# Fitting a minibinder to a Bacillota transcriptional repressor

Let's begin with a tyrosine. It stands on a helix of our target, a transcriptional repressor from Bacillota, with an arginine next door, a glycine about one turn back and a small set of strands alongside. A helical minibinder of 66 residues lies across this patch. Every structure and every effect on binding we discuss is computed rather than measured.

The target: MRNTKQRDCIFDIVNSSYNHLNAYQIYDIAKKVIYNISLGTVYRNLAWLSEHNKVRTIVVDGIVRYDRNVVHDHFICNECKNIIDIPRNDNSNNYIDGNLVIDYDVKYVGICKKCLERKEKNGIKRKQD

The starting binder: QEPGKLSREEVREIYAEFSQNLIEYGDAEGYEAIFAFMLRDASPEARALLERDIAQFRELARRLAQ

The predicted pose of the binder on its target:
């Protein structure tokens, strides 16, 4: 009973967030809702949720981030380090070189639109008098 | 010290909780997955401590399961 309430709270935190929270950020939010929750309890419930496919994980800069269990790809800006969710189109091709694909994960790395616009503005400003 | 990384102090606190729960309830189920997630987040200085704690936890669980 008690584990169910704690787990539901942690699940809701991950699924209501679009910020790819790490365990500490989830813990900080959970402390506001569940009296005296421990960091160990947060790790326990995140591990359970991940193993039961209720949440997904991505590793960014050596830290595990937690994401909704909705299939999508990620774009990471090399300039500002922002993480952008990229919708994934359905792909009916389940084979690569005769190997059956059960799952995949795509992480794009580049320069985001905001950073590109900043660079273009800087170039235009230098040419303007 | 690194944001989002487990420190040595946090590893000690979590292990004390986990070992006490194991002693009181005798249930080691699911802890291997928890340890895997903690190892990913462990700071370099905390990793060696966490690995030793995991080994101690496994030995304690083995003795209690007889």
């Amino acid at each position: 009973m008690r584990n169910t309430k704690q787990r539901d709270c942690i699940f809701d935190i991950v699924n209501s967030s679009y910020n790819h929270l790490n365990a500490y950020q989830i813990y900080d939010i959970a402390k506001k809702v569940i009296y005296n929750i421990s960091l160990g309890t947060v790790y326990r419930n995140l591990a359970w949720l991940s193993e039961h496919n209720k949440v997904r994980t991505i590793v960014v800069d050596g830290i595990v981030r937690y994401d909704r269990n909705v299939v999508h790809d990620h774009f990471i800006c090399n300039e500002c380090k922002n993480i952008i969710d990229i919708p994934r189109n359905d792909n009916s091709n389940n084979y690569i070189d005769g190997n059956l694909v059960i799952d995949y994960d795509v992480k794009y790395v580049g320069i985001c639109k905001k950073c590109l616009e900043r660079k273009e503005k800087n170039g235009i400003k230098r040419k303007q008098d | 010290q690194e944001p989002g990384k487990l420190s040595r102090e946090e590893v000690r606190e979590i292990y004390a909780e986990f070992s006490q729960n194991l002693i009181e309830y005798g249930d080691a189920e699911g802890y291997e997955a928890i340890f895997a997630f903690m190892l990913r987040d462990a700071s370099p200085e905390a990793r060696a401590l966490l690995e030793r704690d995991i080994a101690q936890f496994r030995e304690l669980a083995r003795r209690l399961a007889q």

Our tyrosine is the target's Y43. The binder surrounds it with L6, from a loop, and with I34, M38 and D41, from helix 2. Binder helix 1 runs past the target's Y24 and the stretch from S38 to T41. Each variant makes one swap in the binder, and we compare it with the parent, meaning the best design so far.

## E17R

We replace the glutamate at position 17 of helix 1 with arginine, and predicted affinity is far lower. In the parent, E17 hydrogen-bonds to the target's S38 and T41, where a loop turns into a helix. With arginine, the binder has no reliable placement on the target. Hydroxyl groups and the start of a helix generally welcome a carboxylate, so a long, positive hydrogen-bond donor is probably a poor match.

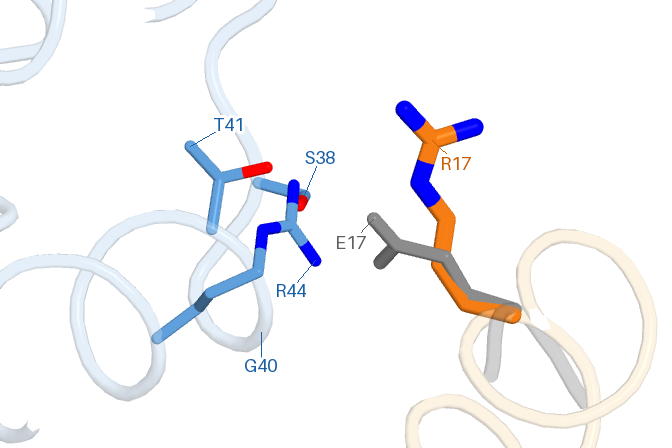
E17R overlaid on the parent's pose, with the old side chain in gray, the new one in orange and the target's S38, G40, T41 and R44 in blue. Each close-up shows one of several predicted models, with close polar atoms joined by dashes; some don't hold up in repeat predictions, and the text doesn't count them.

## M38Q

On helix 2, M38Q is predicted to destabilize the complex severely. The methionine rests against the target's Y43, whereas the glutamine variant finds no convincing way to dock. The side chains are similar in length, which points to polarity as the cause: an amide gives up water at a cost, and an aromatic ring offers little in return.

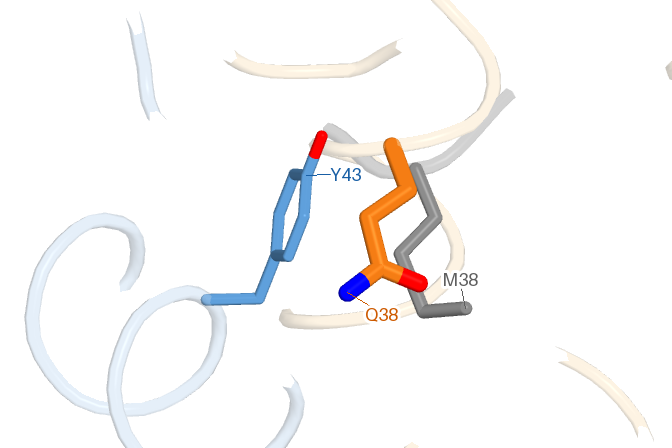
M38Q beside the target's Y43, with the variant placed on the parent's pose.

## E17F

With phenylalanine at position 17, computed binding goes down sharply. The parent's hydrogen bonds to the target's S38 and T41 give way to an uncertain arrangement of the whole complex. A phenyl ring cannot stand in for a carboxylate as an acceptor, and its bulk may add to the trouble.

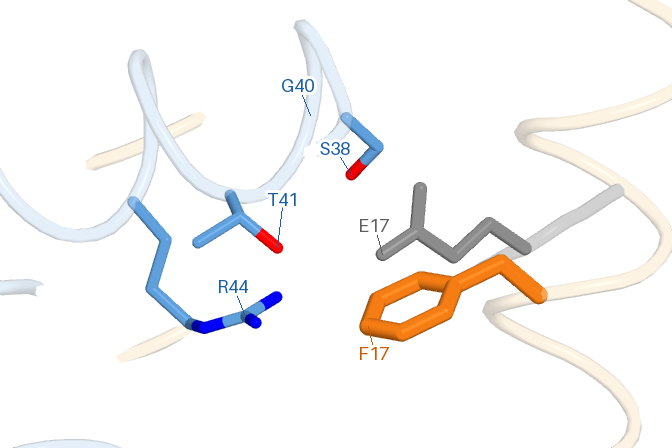
E17F superimposed on the parent's pose, near the target's S38, G40, T41 and R44.

## E17D

Aspartate keeps the charge at position 17, and the swap is predicted to be very harmful. Where glutamate reaches the target's S38 and T41, this variant has no dependable bound position. Aspartate is one methylene shorter, so we can infer that the charge has to arrive at the proper distance and angle.

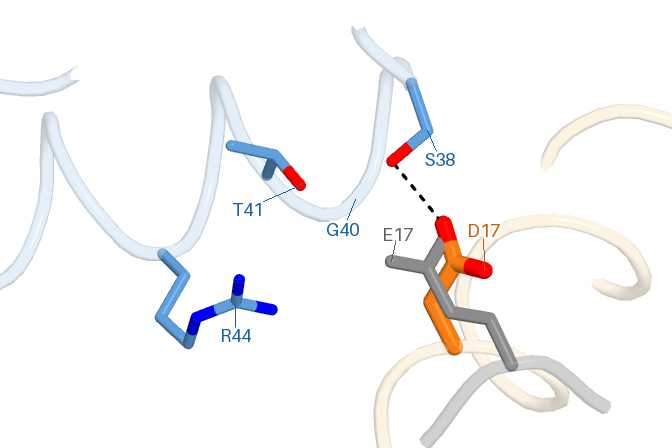
E17D with the target's S38, G40, T41 and R44.

## E17Q

Glutamine keeps the length instead, and predicted affinity is again much lower. An amide could in principle hydrogen-bond to the target's S38 and T41 as the parent does, yet no clear docking emerges. Taken with aspartate, this suggests that the site wants glutamate's reach and negative charge together.

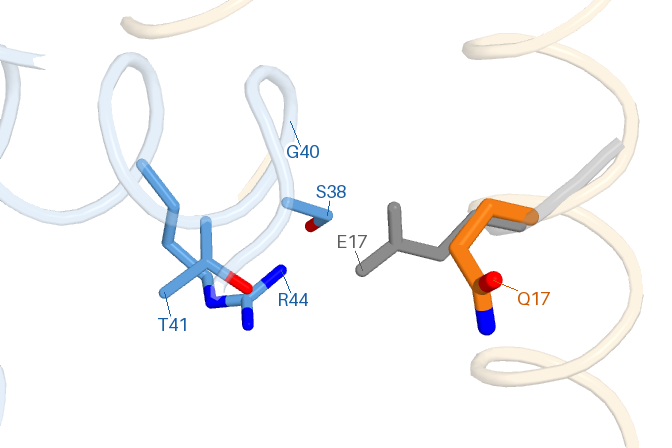
E17Q laid over the parent's pose, with the target's S38, G40, T41 and R44.

## I14V

Trimming I14 on helix 1 to valine is predicted to diminish binding greatly. The isoleucine lies against the target's L39 and G40, and after the swap the binder's placement is uncertain. Glycine has no side chain to meet a partner halfway, so the binder must supply the volume. Losing even one carbon may leave a gap.

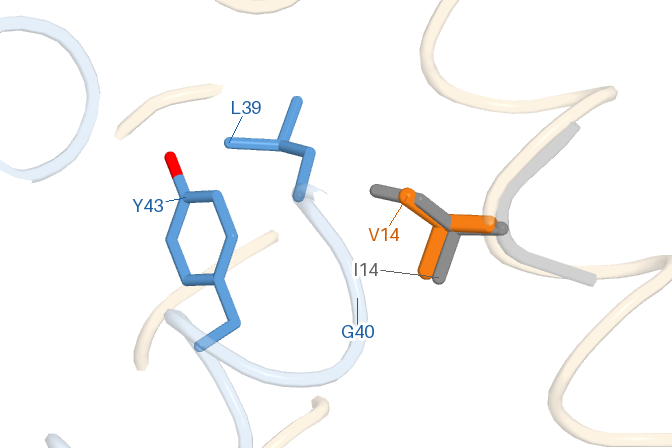
I14V facing the target's L39, G40 and Y43.

## F18H

One turn along helix 1, F18H sends computed binding steeply down. The parent's phenylalanine covers the target's G40, while the histidine variant yields no trustworthy complex. A broad, nonpolar ring suits the flat surface that a glycine exposes, and the smaller, more polar imidazole probably makes a worse lid.

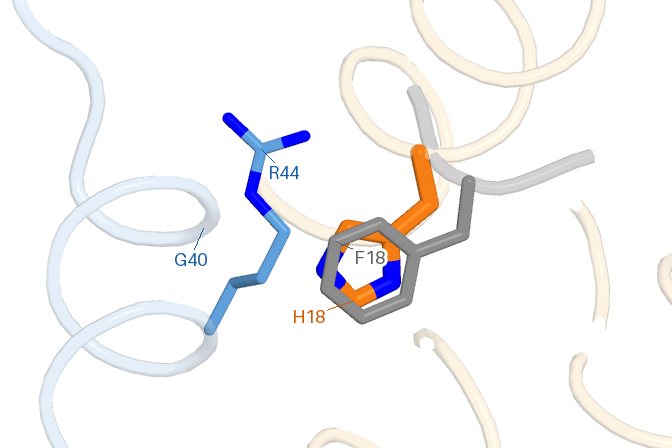
F18H next to the target's G40 and R44.

## E17I

Isoleucine at position 17 is predicted to be strongly destabilizing. Its side chain cannot hydrogen-bond to the target's S38 and T41, and the binder has no well-defined position. A branched hydrocarbon presumably leaves those hydroxyls without a partner. Our parent is still the starting design.

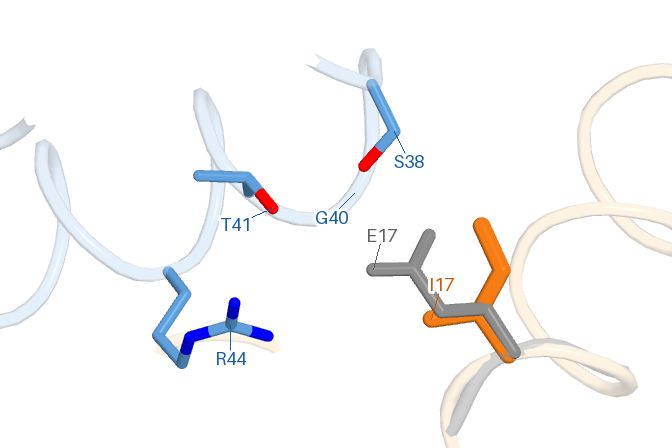
E17I set onto the parent's pose, among the target's S38, G40, T41 and R44.

## I34A

We shorten I34 on helix 2 to alanine, and predicted affinity is far higher. The isoleucine touches the target's Y43, R44 and A47, and the alanine keeps only R44. But consider the neighbours: the binder's F18 and Y31 now both pack against R44, although its F37 loses contact with the target's Y66.

A likely reading is that isoleucine is too bulky for this spot, and that alanine lets the aromatic rings settle around the arginine. A residue can touch a good deal of the target and still be in the way. We carry I34A forward.

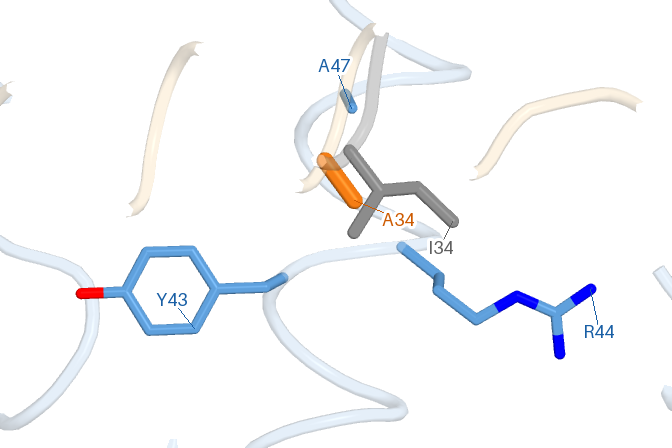
I34A opposite the target's Y43, R44 and A47.

## Y31P

Proline in place of Y31, early in helix 2, is predicted to do great harm. In our new parent, the tyrosine both lies against the target's R44 and hydrogen-bonds to it. The proline variant cannot be placed with any assurance. Proline removes the aromatic ring and hydroxyl and also constrains the backbone, and this swap cannot tell us which matters more.

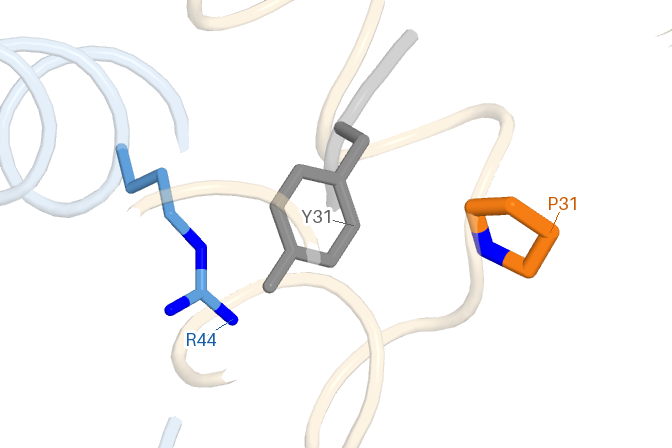
Y31P and the target's R44, with the variant overlaid on the parent's pose.

## S7T

In the loop before helix 1, S7T leaves computed binding about where it was. Serine has no lasting contact with the target, and threonine only grazes the target's Y24. The extra methyl group seems too peripheral to matter, and the parent keeps its serine.

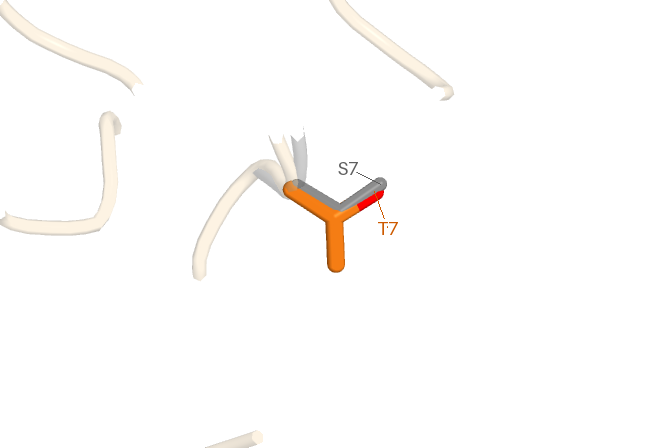
S7T, with no target residue near enough to be drawn.

## F37L

Exchanging F37 on helix 2 for leucine is predicted to boost binding. In the parent, the ring contacts the target's Y43, A47, S50, T57 and V64. Leucine keeps Y43, A47 and V64, gives up S50 and T57, and picks up L46 and Y66.

So polar neighbours are traded for more hydrophobic ones. The compact, branched side chain appears to fit better into the groove between the target's helix and strands. The parent is now I34A/F37L.

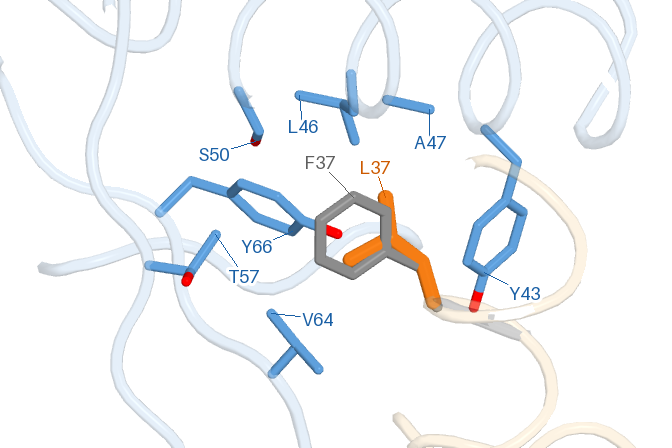
F37L among the target's Y43, L46, A47, S50, T57, V64 and Y66.

## A48P

Over on helix 3, A48P is predicted to be harmless, with no real gain either. Neither residue makes a persistent contact with the target. Proline often disrupts helices, but this position is off the interface and probably near the start of its helix, where proline is easier to accommodate. We stay with alanine.

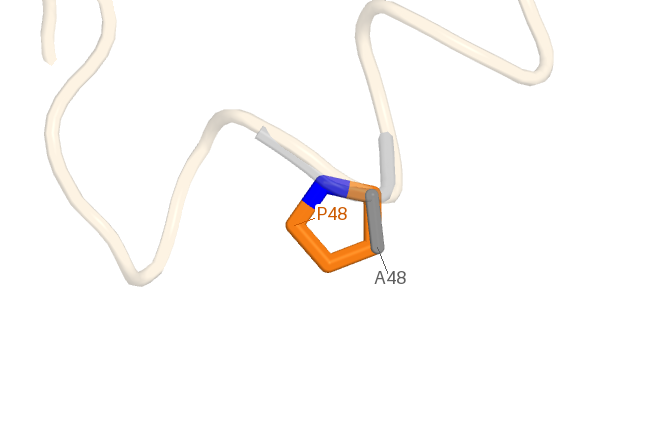
A48P, with no target residue close enough to show.

## D41N

On helix 2, D41N turns an acid into an amide, and predicted affinity is far lower. Aspartate hydrogen-bonds to the target's Y43 and to the backbone of V64, and it packs against both residues. Asparagine keeps those hydrogen bonds and the V64 packing, but stops packing against Y43. Elsewhere, the binder's Y31 loses its hydrogen bond to the target's R44, and L37 comes away from the target's V64.

These changes look modest for so large an effect, and they explain it only in part. A charged acceptor generally makes stronger hydrogen bonds than a neutral one, so the surviving bonds may be worth less. The aspartate stays.

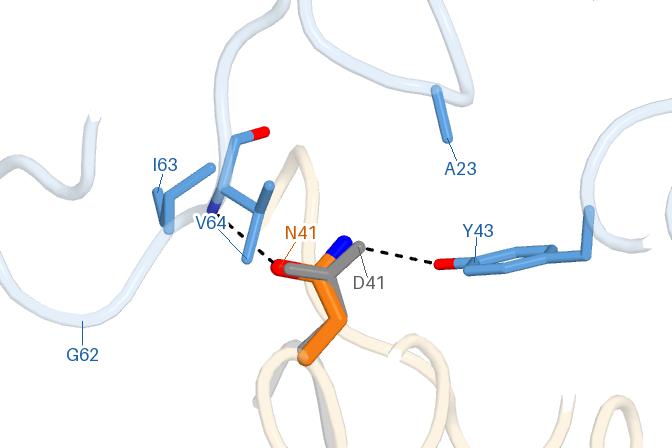
D41N with the target's A23, Y43, G62, I63 and V64.

## S7T, revisited

Made on the I34A/F37L parent, S7T again leaves predicted affinity essentially unchanged. This time neither serine nor threonine keeps up any contact with the target. That fits a loop position with little part in the interface, and the swap is not carried forward.

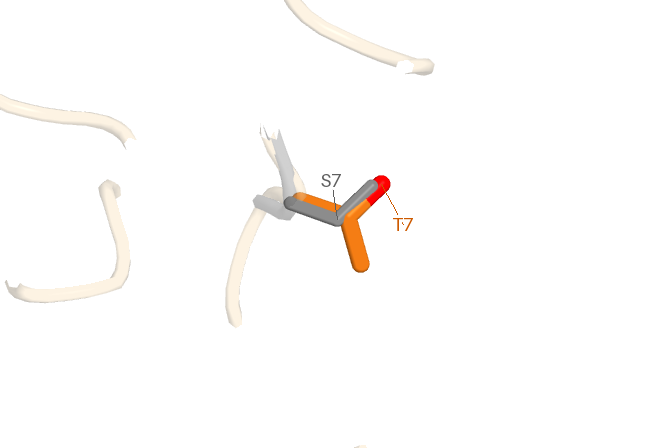
The S7T swap, with no target residue within drawing range.

## A34K

When position 34 goes from alanine to lysine, computed binding drops a long way. Alanine sits against the target's R44, whereas the lysine variant has no settled binding mode. Since alanine also outranks isoleucine here, lack of room is the simplest shared explanation. Lysine may suffer further by bringing a positive charge up to the arginine. We keep alanine.

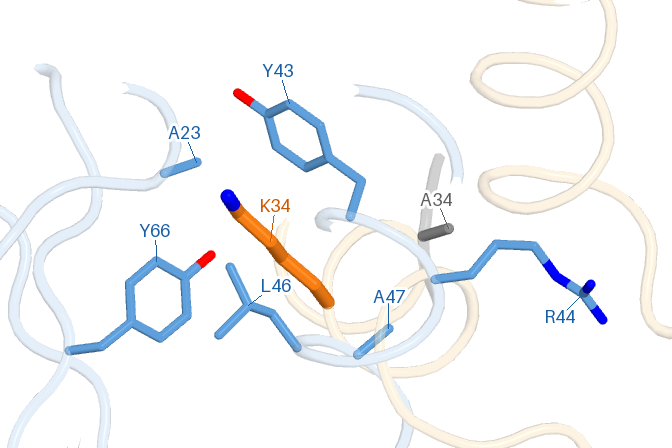
A34K superimposed on the parent's pose, near target residues including Y43, R44 and A47.

## E17I, revisited

On the I34A/F37L parent, E17I is predicted to diminish binding severely. Here we can follow what changes. The hydrogen bonds to the target's S38 and T41 disappear, leaving only a faint touch on S38. The binder's F18 and A34 both lose contact with the target's R44, and its K5 loses a hydrogen bond to the backbone of the target's G62. The glutamate therefore seems to help position the whole binder, and it stays.

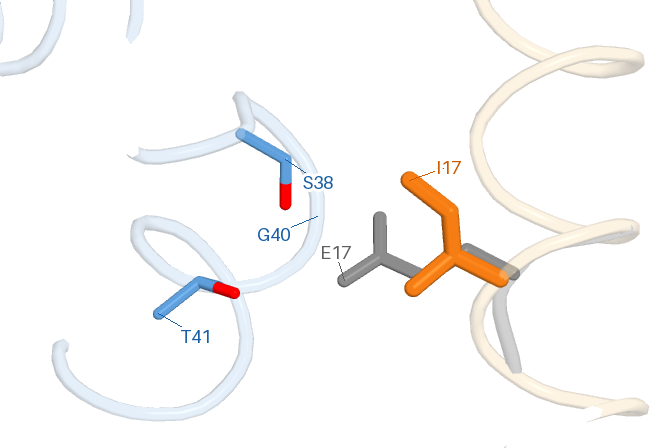
E17I beside the target's S38, G40 and T41.

## I34A/F37L and the site as a whole

The best design of the series carries I34A/F37L. Its predicted affinity is far higher than that of the start, and its interface is modelled with confidence.

Its sequence: QEPGKLSREEVREIYAEFSQNLIEYGDAEGYEAAFALMLRDASPEARALLERDIAQFRELARRLAQ

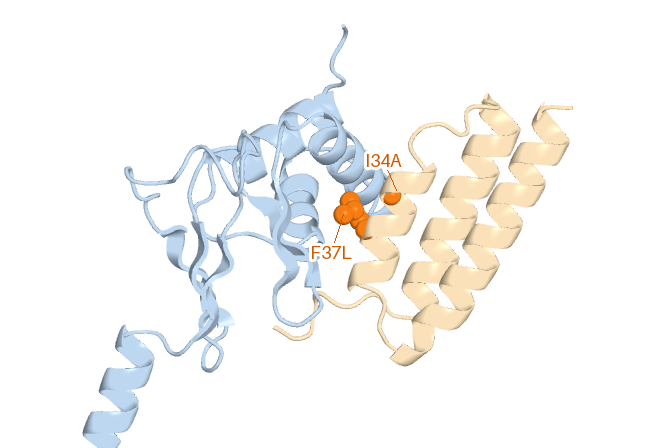
The whole final complex, with the target in pale blue, the binder in pale orange and the side chains changed by I34A/F37L as orange spheres.

So what does this target want? Along binder helix 1, the predictions favor glutamate at 17, with the length and charge to engage the target's S38 and T41. They also favor ample nonpolar side chains next to it: isoleucine at 14 over the target's L39 and G40, and phenylalanine at 18 over G40 and R44.

Along helix 2, they favor tyrosine at 31 and a small residue, alanine, at 34, both against the target's R44. Around the target's Y43, they prefer leucine at 37, methionine at 38 and a charged aspartate at 41, which also reaches the backbone of the target's V64. The binder's K5, L6, E10, E29, A33 and R40 complete the modelled interface, though no variant tests them, while positions 7 and 48 tolerate the swaps tried.

The predictions argue against replacing either acid at 17 or 41, even with a close relative, and against shortening 14, adding polarity at 18 or 38, putting proline at 31 or crowding 34. They favor a binder that covers the target's glycine, surrounds its tyrosine and leaves room for its arginine.